# Editing a nanobody against the flagellar chaperone FliS

The surface this nanobody covers is mostly helical, a patch of hydrophobic side chains bordered by polar and charged ones. It belongs to the target, the flagellar secretion chaperone FliS from Psychromonas. All structures and changes in binding here come from computation, not measurement.

Target sequence: MRRSLQQYKNSSMNNIEQADPHTLVSLIMQHIQGNLAGAKGAIERKEIENRNTMLTRVIGLIGELQNSLDMEKGGEISTNLYDLYAYMIRRVNQATRHNDAEPLTEVLKLITEIKSGWDGIPLDIRQQYNR

Starting nanobody: QVQLQESGGGLVQAGGSLRLSCAASGTIFRSNVVGWYRQAPGKEREFVAAILPKGSILYADSVKGRFTISRDNAKNTVYLQMNSLKPEDTAVYYCAVNRLKFLFSGGYDYWGQGTQVTVSS

The predicted pose of the binder on its target:
Amino acid sequence: MRRSLQQYKNSSMNNIEQADPHTLVSLIMQHIQGNLAGAKGAIERKEIENRNTMLTRVIGLIGELQNSLDMEKGGEISTNLYDLYAYMIRRVNQATRHNDAEPLTEVLKLITEIKSGWDGIPLDIRQQYNR
Amino acid sequence: QVQLQESGGGLVQAGGSLRLSCAASGTIFRSNVVGWYRQAPGKEREFVAAILPKGSILYADSVKGRFTISRDNAKNTVYLQMNSLKPEDTAVYYCAVNRLKFLFSGGYDYWGQGTQVTVSS
């Protein structure tokens, strides 16, 4: 089990505003989930062009999540998430290279767990880092 | 202070097109999320489209394939091309700019005044 993911899951988040940065990150994760599911289907049906379109979107969106990390204020959590996102990108590339849905199933599980923890972090914990 | 100014709204027949523009004071768009949101009477404000800092684009499912978001960094302007408009697209459309940072880094939320889009059946 990855230590970074376990640390992340120990936090609870509430997402109560649609346009704030927290909501935007949750929306990005939702789109990653949808494109991963679509790409798994495209792999099964051998729709290579659709697979590539959706997985290119996934890689771009994971890159947006990496770019959003505050490496100074986020400390160990940000470092661990950065590495986890890099791992997920490598697994998505492996799925493309081998036309293999198994790495996408893994990435989908990982992003779902990250999103669950993200959506549950309490507001008071979030404000601790905004100081 | 950043100010956002939307334009391009109006009344249009179903099936028609409009192009919304959002101009910002200063060069705010390159490092921020720029998005469009809309609010119909009696409903909550909902997401329409956004361009993320690294260039990824998101659309709400209800507008995908009909709306196109784009930006011109030289003009500090973001556009929303709206095609195949439906009465359900009737709303006040807002441009918004946010810094996309991990939740504890605080970002600026800037909103325009909104522009009315009315699609008659």

Residues are numbered sequentially along each chain, without an antibody numbering scheme. At the start, the binder's CDR2 loop lies against target I28, H31 and E64, while its CDR3 reaches target V25, S68 and W118. Each variant edits the reference, the best design so far, and is compared with it.

## K54->L/F104->N

Does K54->L/F104->N give the binder better affinity than the reference has?

Prediction: Yes, better affinity. In CDR2, leucine keeps lysine's backbone hydrogen bond to target E64 and its packing on E64 and N67, losing only G63. In CDR3, N104 rests on target K73, which phenylalanine only brushed, while binder L100 leaves target L24. Replacing a little-used aromatic ring with a polar group may help, but neither edit is tested alone. Both are carried forward.

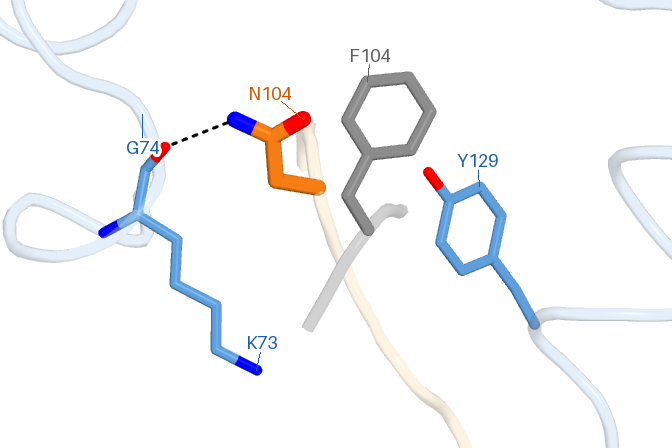
F104->N near target K73, G74 and Y129, with the old binder laid onto the new pose; in close-ups the old side chain is gray, the new one orange and target residues blue. The close-ups each come from a single predicted structure, whose polar contacts are dashed; the text counts only contacts that most of the models share.

## L58->I/L103->R

What happens to binding when the binder carries L58->I/L103->R?

Prediction: Binding probably deteriorates. In CDR2, I58 stays on target H31 and trades L61 for L27. In CDR3, L103 lay against target W118, whereas arginine merely grazes K73, and binder F102 loses target L81. A positive charge plausibly suits neither the hydrophobic patch nor the nearby lysine. The reference stands.

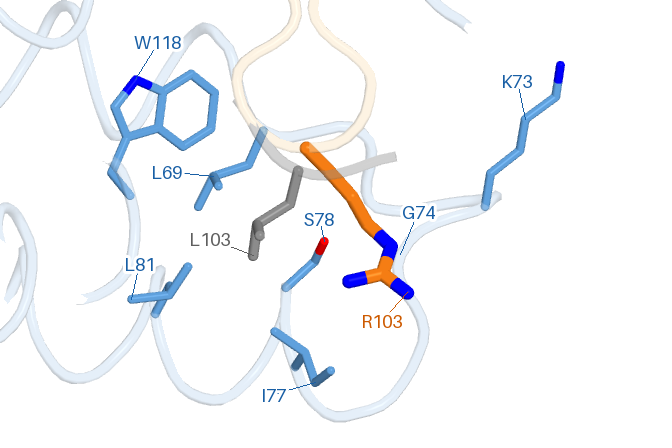
L103->R with target K73, L81 and W118.

## V33->G/F102->M

Does V33->G/F102->M make this a better binder?

Prediction: No, a far worse one. Glycine removes the CDR1 side chain that touched target L24. In CDR3, M102 keeps target V25, W118 and a backbone hydrogen bond with S68, but loses phenylalanine's packing on M29, S68, L69 and L81. The pose shifts as two hydrophobic contact points weaken together, so the cost cannot be assigned to either. Neither edit is kept.

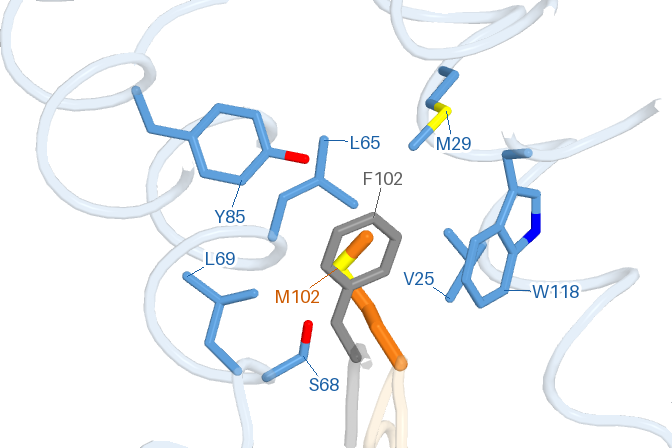
F102->M among target V25, M29, L69 and W118.

## S56->Y/Y59->P/L103->G

Is the S56->Y/Y59->P/L103->G variant a poorer binder than the reference?

Prediction: Yes, a much poorer binder. In CDR2, Y56 gains packing on target R57 and L61 but loses serine's side-chain hydrogen bond to E64. P59, which has no backbone NH, loses the hydrogen bond to target H31. G103 gives up target W118, and binder L100 and F102 also shed contacts. The added bulk apparently cannot repay these losses, and the reference stays.

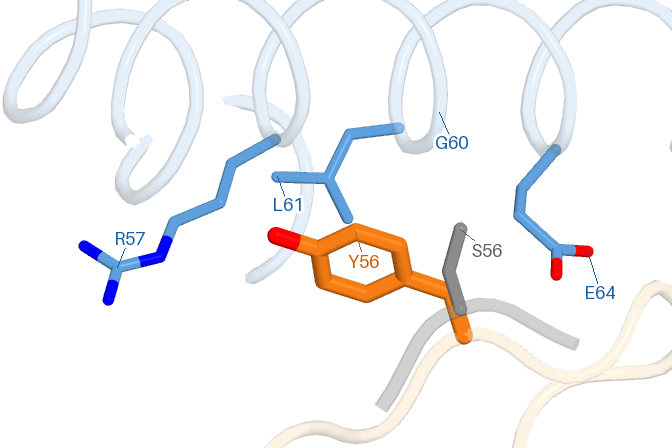
S56->Y beside target R57, G60, L61 and E64.

## N98->F/G107->S

Is N98->F/G107->S expected to be affinity-enhancing or affinity-reducing?

Prediction: Expected to be enhancing. Both edits lie in CDR3. N98 hardly reached target A19 and L24, whereas phenylalanine settles on P21 and L24, and binder L100 regains L24. Position 107 remains marginal, near target N130. Covering hydrophobic surface with the ring is the likelier cause, though it is not isolated. This variant becomes the reference.

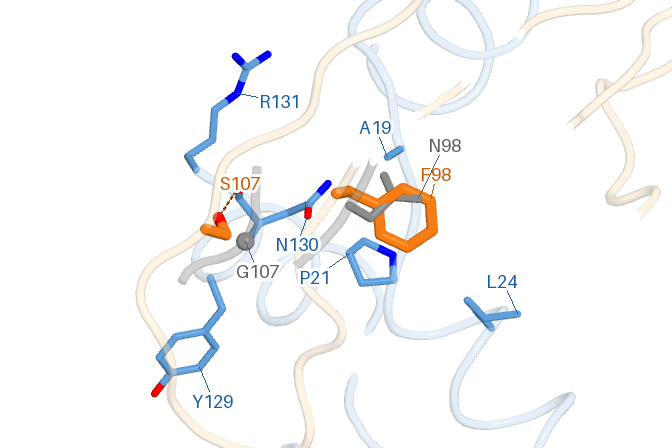
N98->F/G107->S with target A19, P21, L24 and N130.

## L54->Y/K101->I/S107->M

Does L54->Y/K101->I/S107->M improve on the reference's affinity?

Prediction: No, far poorer affinity. Y54 repeats leucine's contacts with target E64 and N67. In CDR3, I101 is as peripheral as lysine was, and M107 finds no lasting partner. Framework F47 loses target L24. These small differences do not explain so large a drop, although the new hydrophobic groups gain no packing. The edits are dropped.

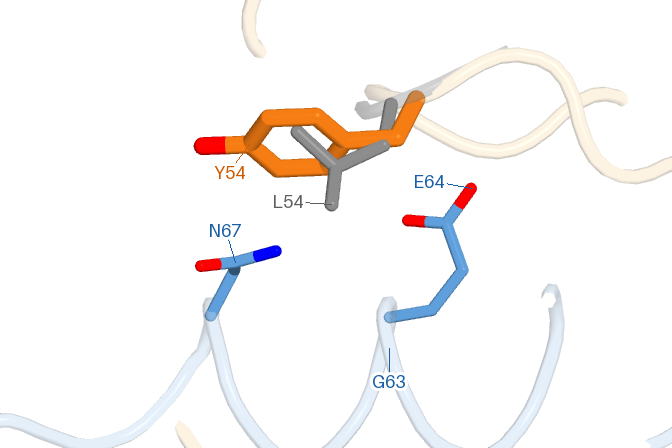
L54->Y beside target G63, E64 and N67.

## L54->D/L103->I

How does binding respond to L54->D/L103->I?

Prediction: Binding probably deteriorates sharply. The variant cannot be placed reliably, so its contacts are unknown. In the reference, L54 lies on target E64 and N67, and L103 on target L81. Aspartate could be repelled by E64, and isoleucine's branching could fit CDR3 poorly, but both are conjectures. The reference is retained.

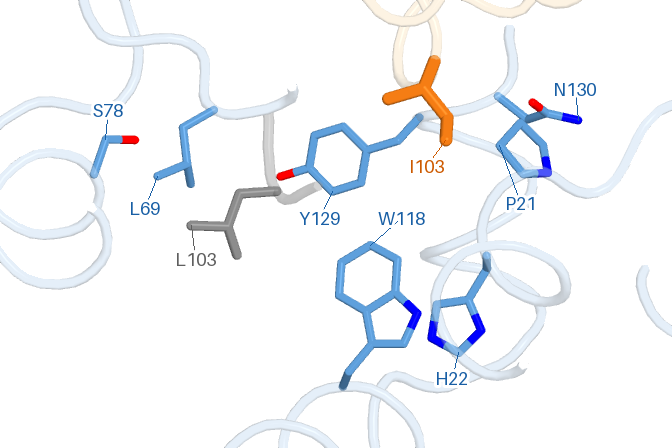
L103->I with target L69, S78 and W118, the variant laid onto the earlier design's pose.

## V33->I/L52->I/L58->I

Does V33->I/L52->I/L58->I make the nanobody a better binder?

Prediction: No, a much worse one, with no trustworthy pose. In the reference, V33 touches target L24, CDR2's L52 touches I28 and E64, and L58 touches L27 and H31. All three positions stay hydrophobic, which suggests that shape matters somewhere in this group, without showing where. Nothing carries forward.

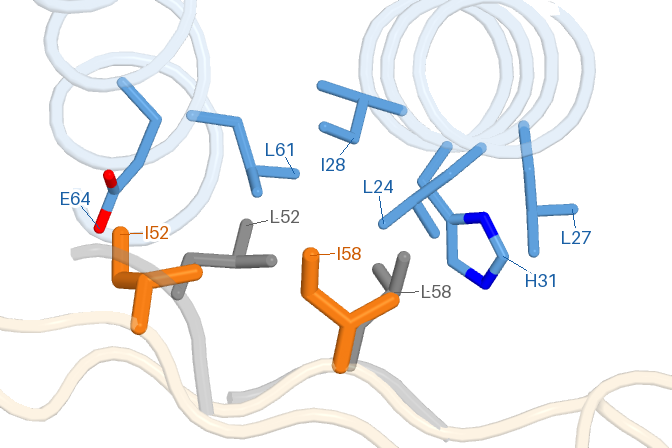
L58->I/L52->I with target L27, I28, H31 and E64, the variant laid onto the earlier design's pose.

## L100->G/S105->D

Is the L100->G/S105->D variant a poorer binder than the reference?

Prediction: Yes, far poorer. Glycine erases CDR3's L100 packing on target L24, V25, I28 and S68, and D105 loses serine's faint touch on target D70. The pose moves: binder K101 gains target N67 and S68, and F102 gains I28 but loses M29 and L69, while F98 leaves L24. Removing a central leucine probably dominates, though the new charge may contribute. The reference is unchanged.

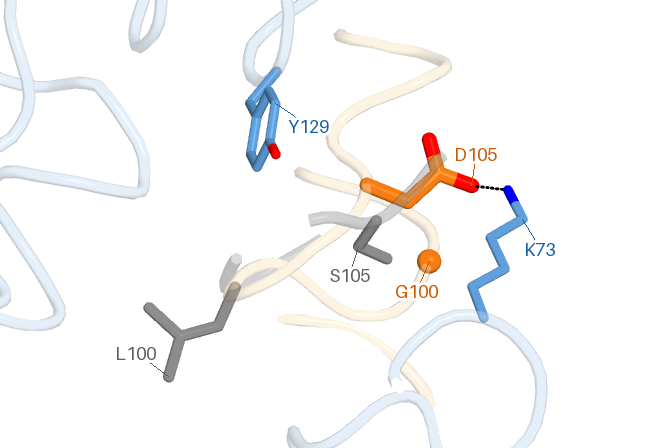
L100->G/S105->D with target K73 and Y129, the old binder laid onto the new pose.

## P53->K/F102->M/N104->G

Should P53->K/F102->M/N104->G enhance or reduce affinity?

Prediction: It is expected to enhance it. In CDR2, P53 only skimmed the target, while lysine adds a backbone hydrogen bond to E64 and a hydrogen bond to N67. M102 gives up target M29, L81 and I114, keeps V25, S68, L69 and W118, gains L65, and bonds backbone to backbone with S68 and D70. G104 remains peripheral. Binder L58, F98 and L100 gain contacts, though L100 and F47 also lose some.

The new hydrogen bonds may explain the gain, perhaps helped by glycine's flexibility. Since F102->M fared badly alongside V33->G, its accompanying edits and surroundings appear to matter. All three edits enter the reference.

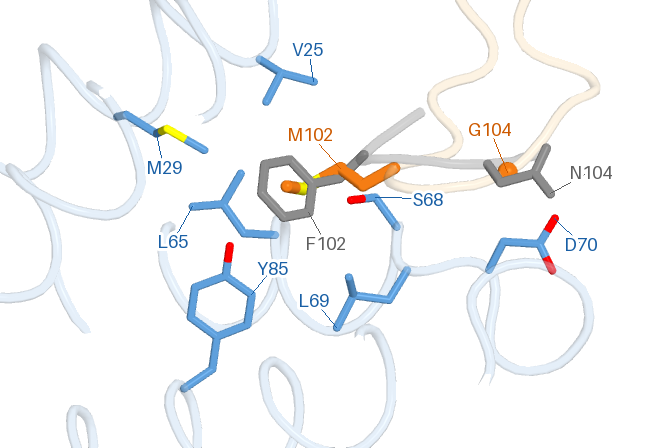
F102->M/N104->G with target V25, L65, S68, L69 and D70.

## K53->A/F98->Y

Does K53->A/F98->Y give better affinity than the reference has?

Prediction: No, poorer affinity. A53 keeps the backbone bond to target E64 but has no polar side chain for N67. Y98 stays on target P21 and L24 and loses D20. Binder K101 and D109 lose contacts, while L58 and L100 gain some. The missing hydrogen bond or the added hydroxyl could be responsible. The reference holds.

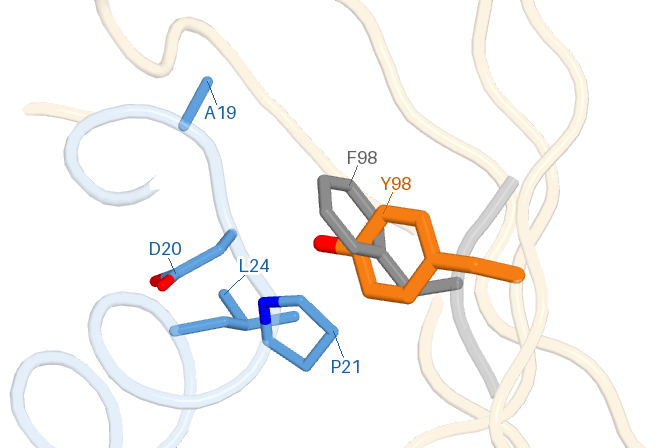
F98->Y beside target D20, P21 and L24.

## F29->L/L58->I

What happens to binding with F29->L/L58->I?

Prediction: Binding probably stays level. Position 29 in CDR1 has no consistent target contact with either residue. I58 keeps target H31 and L61 and exchanges I28 for L27, apparently an even hydrophobic trade. The edits are not adopted.

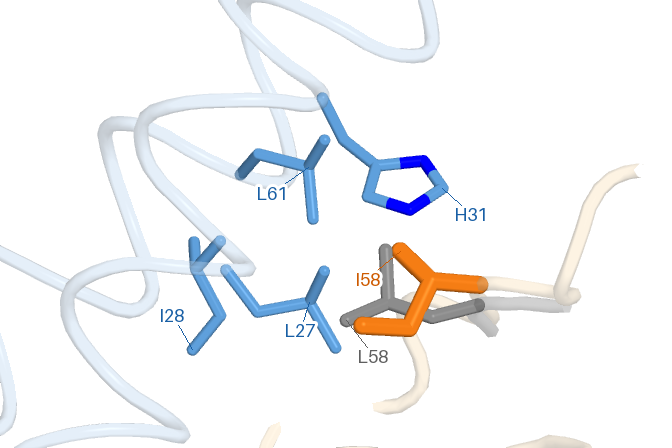
L58->I among target L27, I28, H31 and L61.

## S31->E/L58->I

Does S31->E/L58->I make this a better binder?

Prediction: No, it is about the same. Binder position 31 in CDR1 stays clear of the target, and I58 again swaps target I28 for L27. Isoleucine thus seems tolerated here, pointing to its companion edits as the cause of the earlier losses, though those had different references. The reference stays.

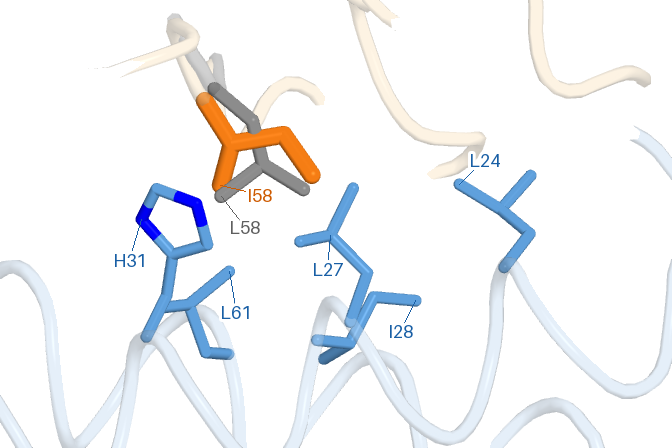
L58->I with target L24, L27, I28, H31 and L61.

## L52->W/K101->R

Is the L52->W/K101->R variant a poorer binder than the reference?

Prediction: Yes, poorer by a wide margin. W52 keeps target I28 and E64 and adds L24, while R101 lies on target D70 as lysine did. Binder L58 gains target L27, but K53 loses its backbone bond to E64 and D109 leaves P21. The bulky indole may push CDR2 out of position, outweighing the extra packing. Both edits are discarded.

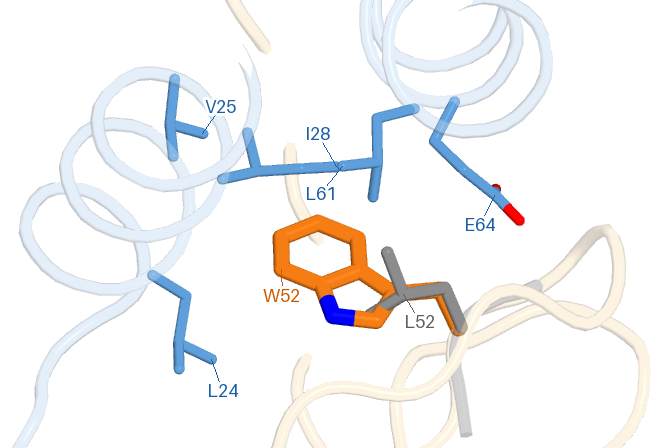
L52->W among target L24, I28 and E64.

## F29->L/S31->E

Is F29->L/S31->E expected to be affinity-enhancing or affinity-reducing?

Prediction: Expected to be neither. These CDR1 positions make no lasting target contact before or after, which probably explains why a smaller side chain and a new charge matter so little. The reference remains.

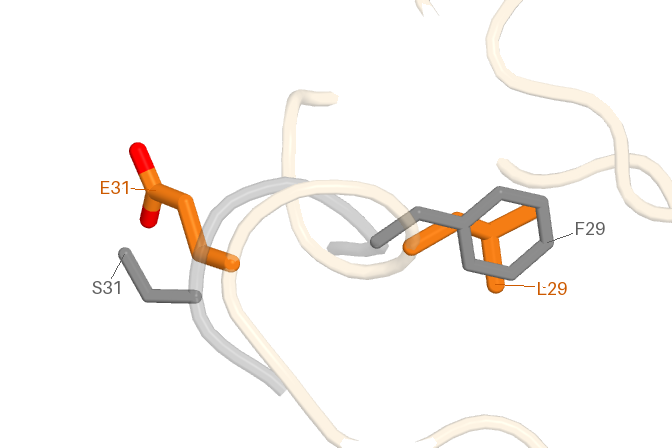
F29->L/S31->E, with no target residue close enough to be drawn.

## K53->Y/L54->R/K101->A

Does K53->Y/L54->R/K101->A give the binder better affinity?

Prediction: No, much poorer affinity. Y53 replaces the hydrogen bond to target N67 with packing on N67 and S68. R54 trades target N67 for G63 and forms no salt bridge with E64. Both backbone bonds to E64 survive, but A101 nearly lets go of target D70, and binder M102 loses target L65. Several losses may add up. The edits are set aside.

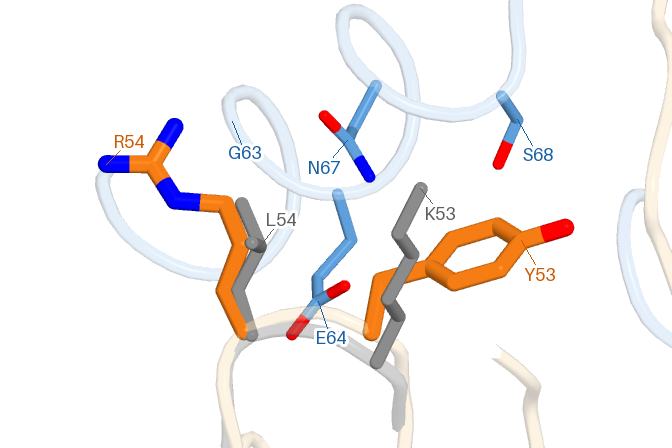
L54->R/K53->Y with target G63, E64, N67 and S68.

## K53->R/G55->F/S56->L

What happens to binding when CDR2 carries K53->R/G55->F/S56->L?

Prediction: Binding probably deteriorates greatly. R53 forms a salt bridge with target E64 but loses lysine's hydrogen bonds to E64 and N67. F55 rests on target G60, and L56 on G60 and L61, both giving up their hydrogen bonds to E64. Binder L54 and L58 also lose contacts. One salt bridge seemingly cannot replace this network, and the reference stands.

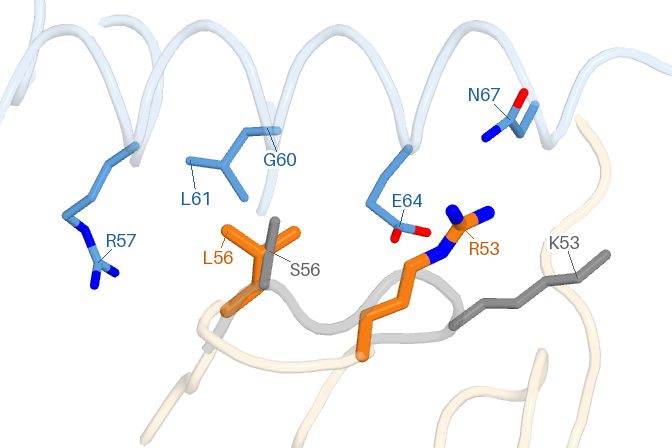
S56->L/K53->R with target G60, L61, E64 and N67.

## The resulting design

The best design overall carries P53->K/K54->L/N98->F/F102->M/F104->G/G107->S. It is predicted to bind far better than the starting nanobody, with a confidently modelled interface.

Final nanobody: QVQLQESGGGLVQAGGSLRLSCAASGTIFRSNVVGWYRQAPGKEREFVAAILKLGSILYADSVKGRFTISRDNAKNTVYLQMNSLKPEDTAVYYCAVFRLKMLGSGSYDYWGQGTQVTVSS

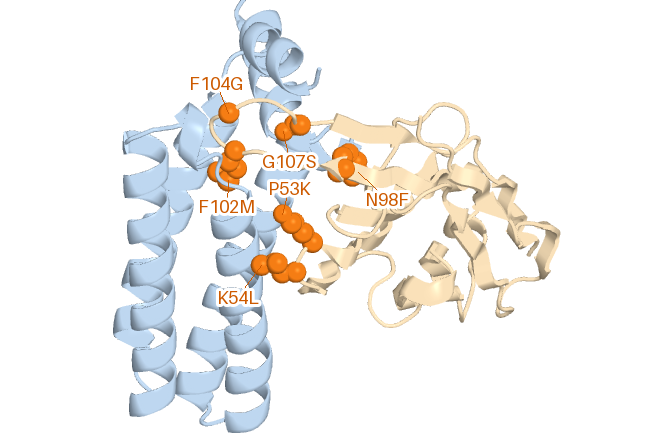
The final complex, with the target pale blue, the binder pale orange and side chains that differ from the start as orange spheres.

## What FliS wants from a binder

The predictions favor a CDR2 whose backbone at positions 53 to 56 hydrogen-bonds to target E64. Lysine at 53 adds a bond to target N67, leucine suits 54, and small G55 and S56 preserve the network.

They also favor hydrophobic cover for target P21, L24, V25, L27 and I28, supplied by binder V33, F47, L52, F98 and L100, with leucine or isoleucine at 58. Binder M102, in the company of K53 and G104, fits against target L65, L69 and W118 and bonds with the backbone of S68 and D70. Binder L103 covers target L69, I77 and L81, and K101 rests on D70. Binder positions 29 and 31 appear tolerant.

Because edits come in groups, the warnings are inferences. The predictions disfavor glycine at binder 33 or 100, replacing L103, bulky residues at 52, 55 or 56, an acid facing target E64, and added packing that costs CDR2 its hydrogen bonds.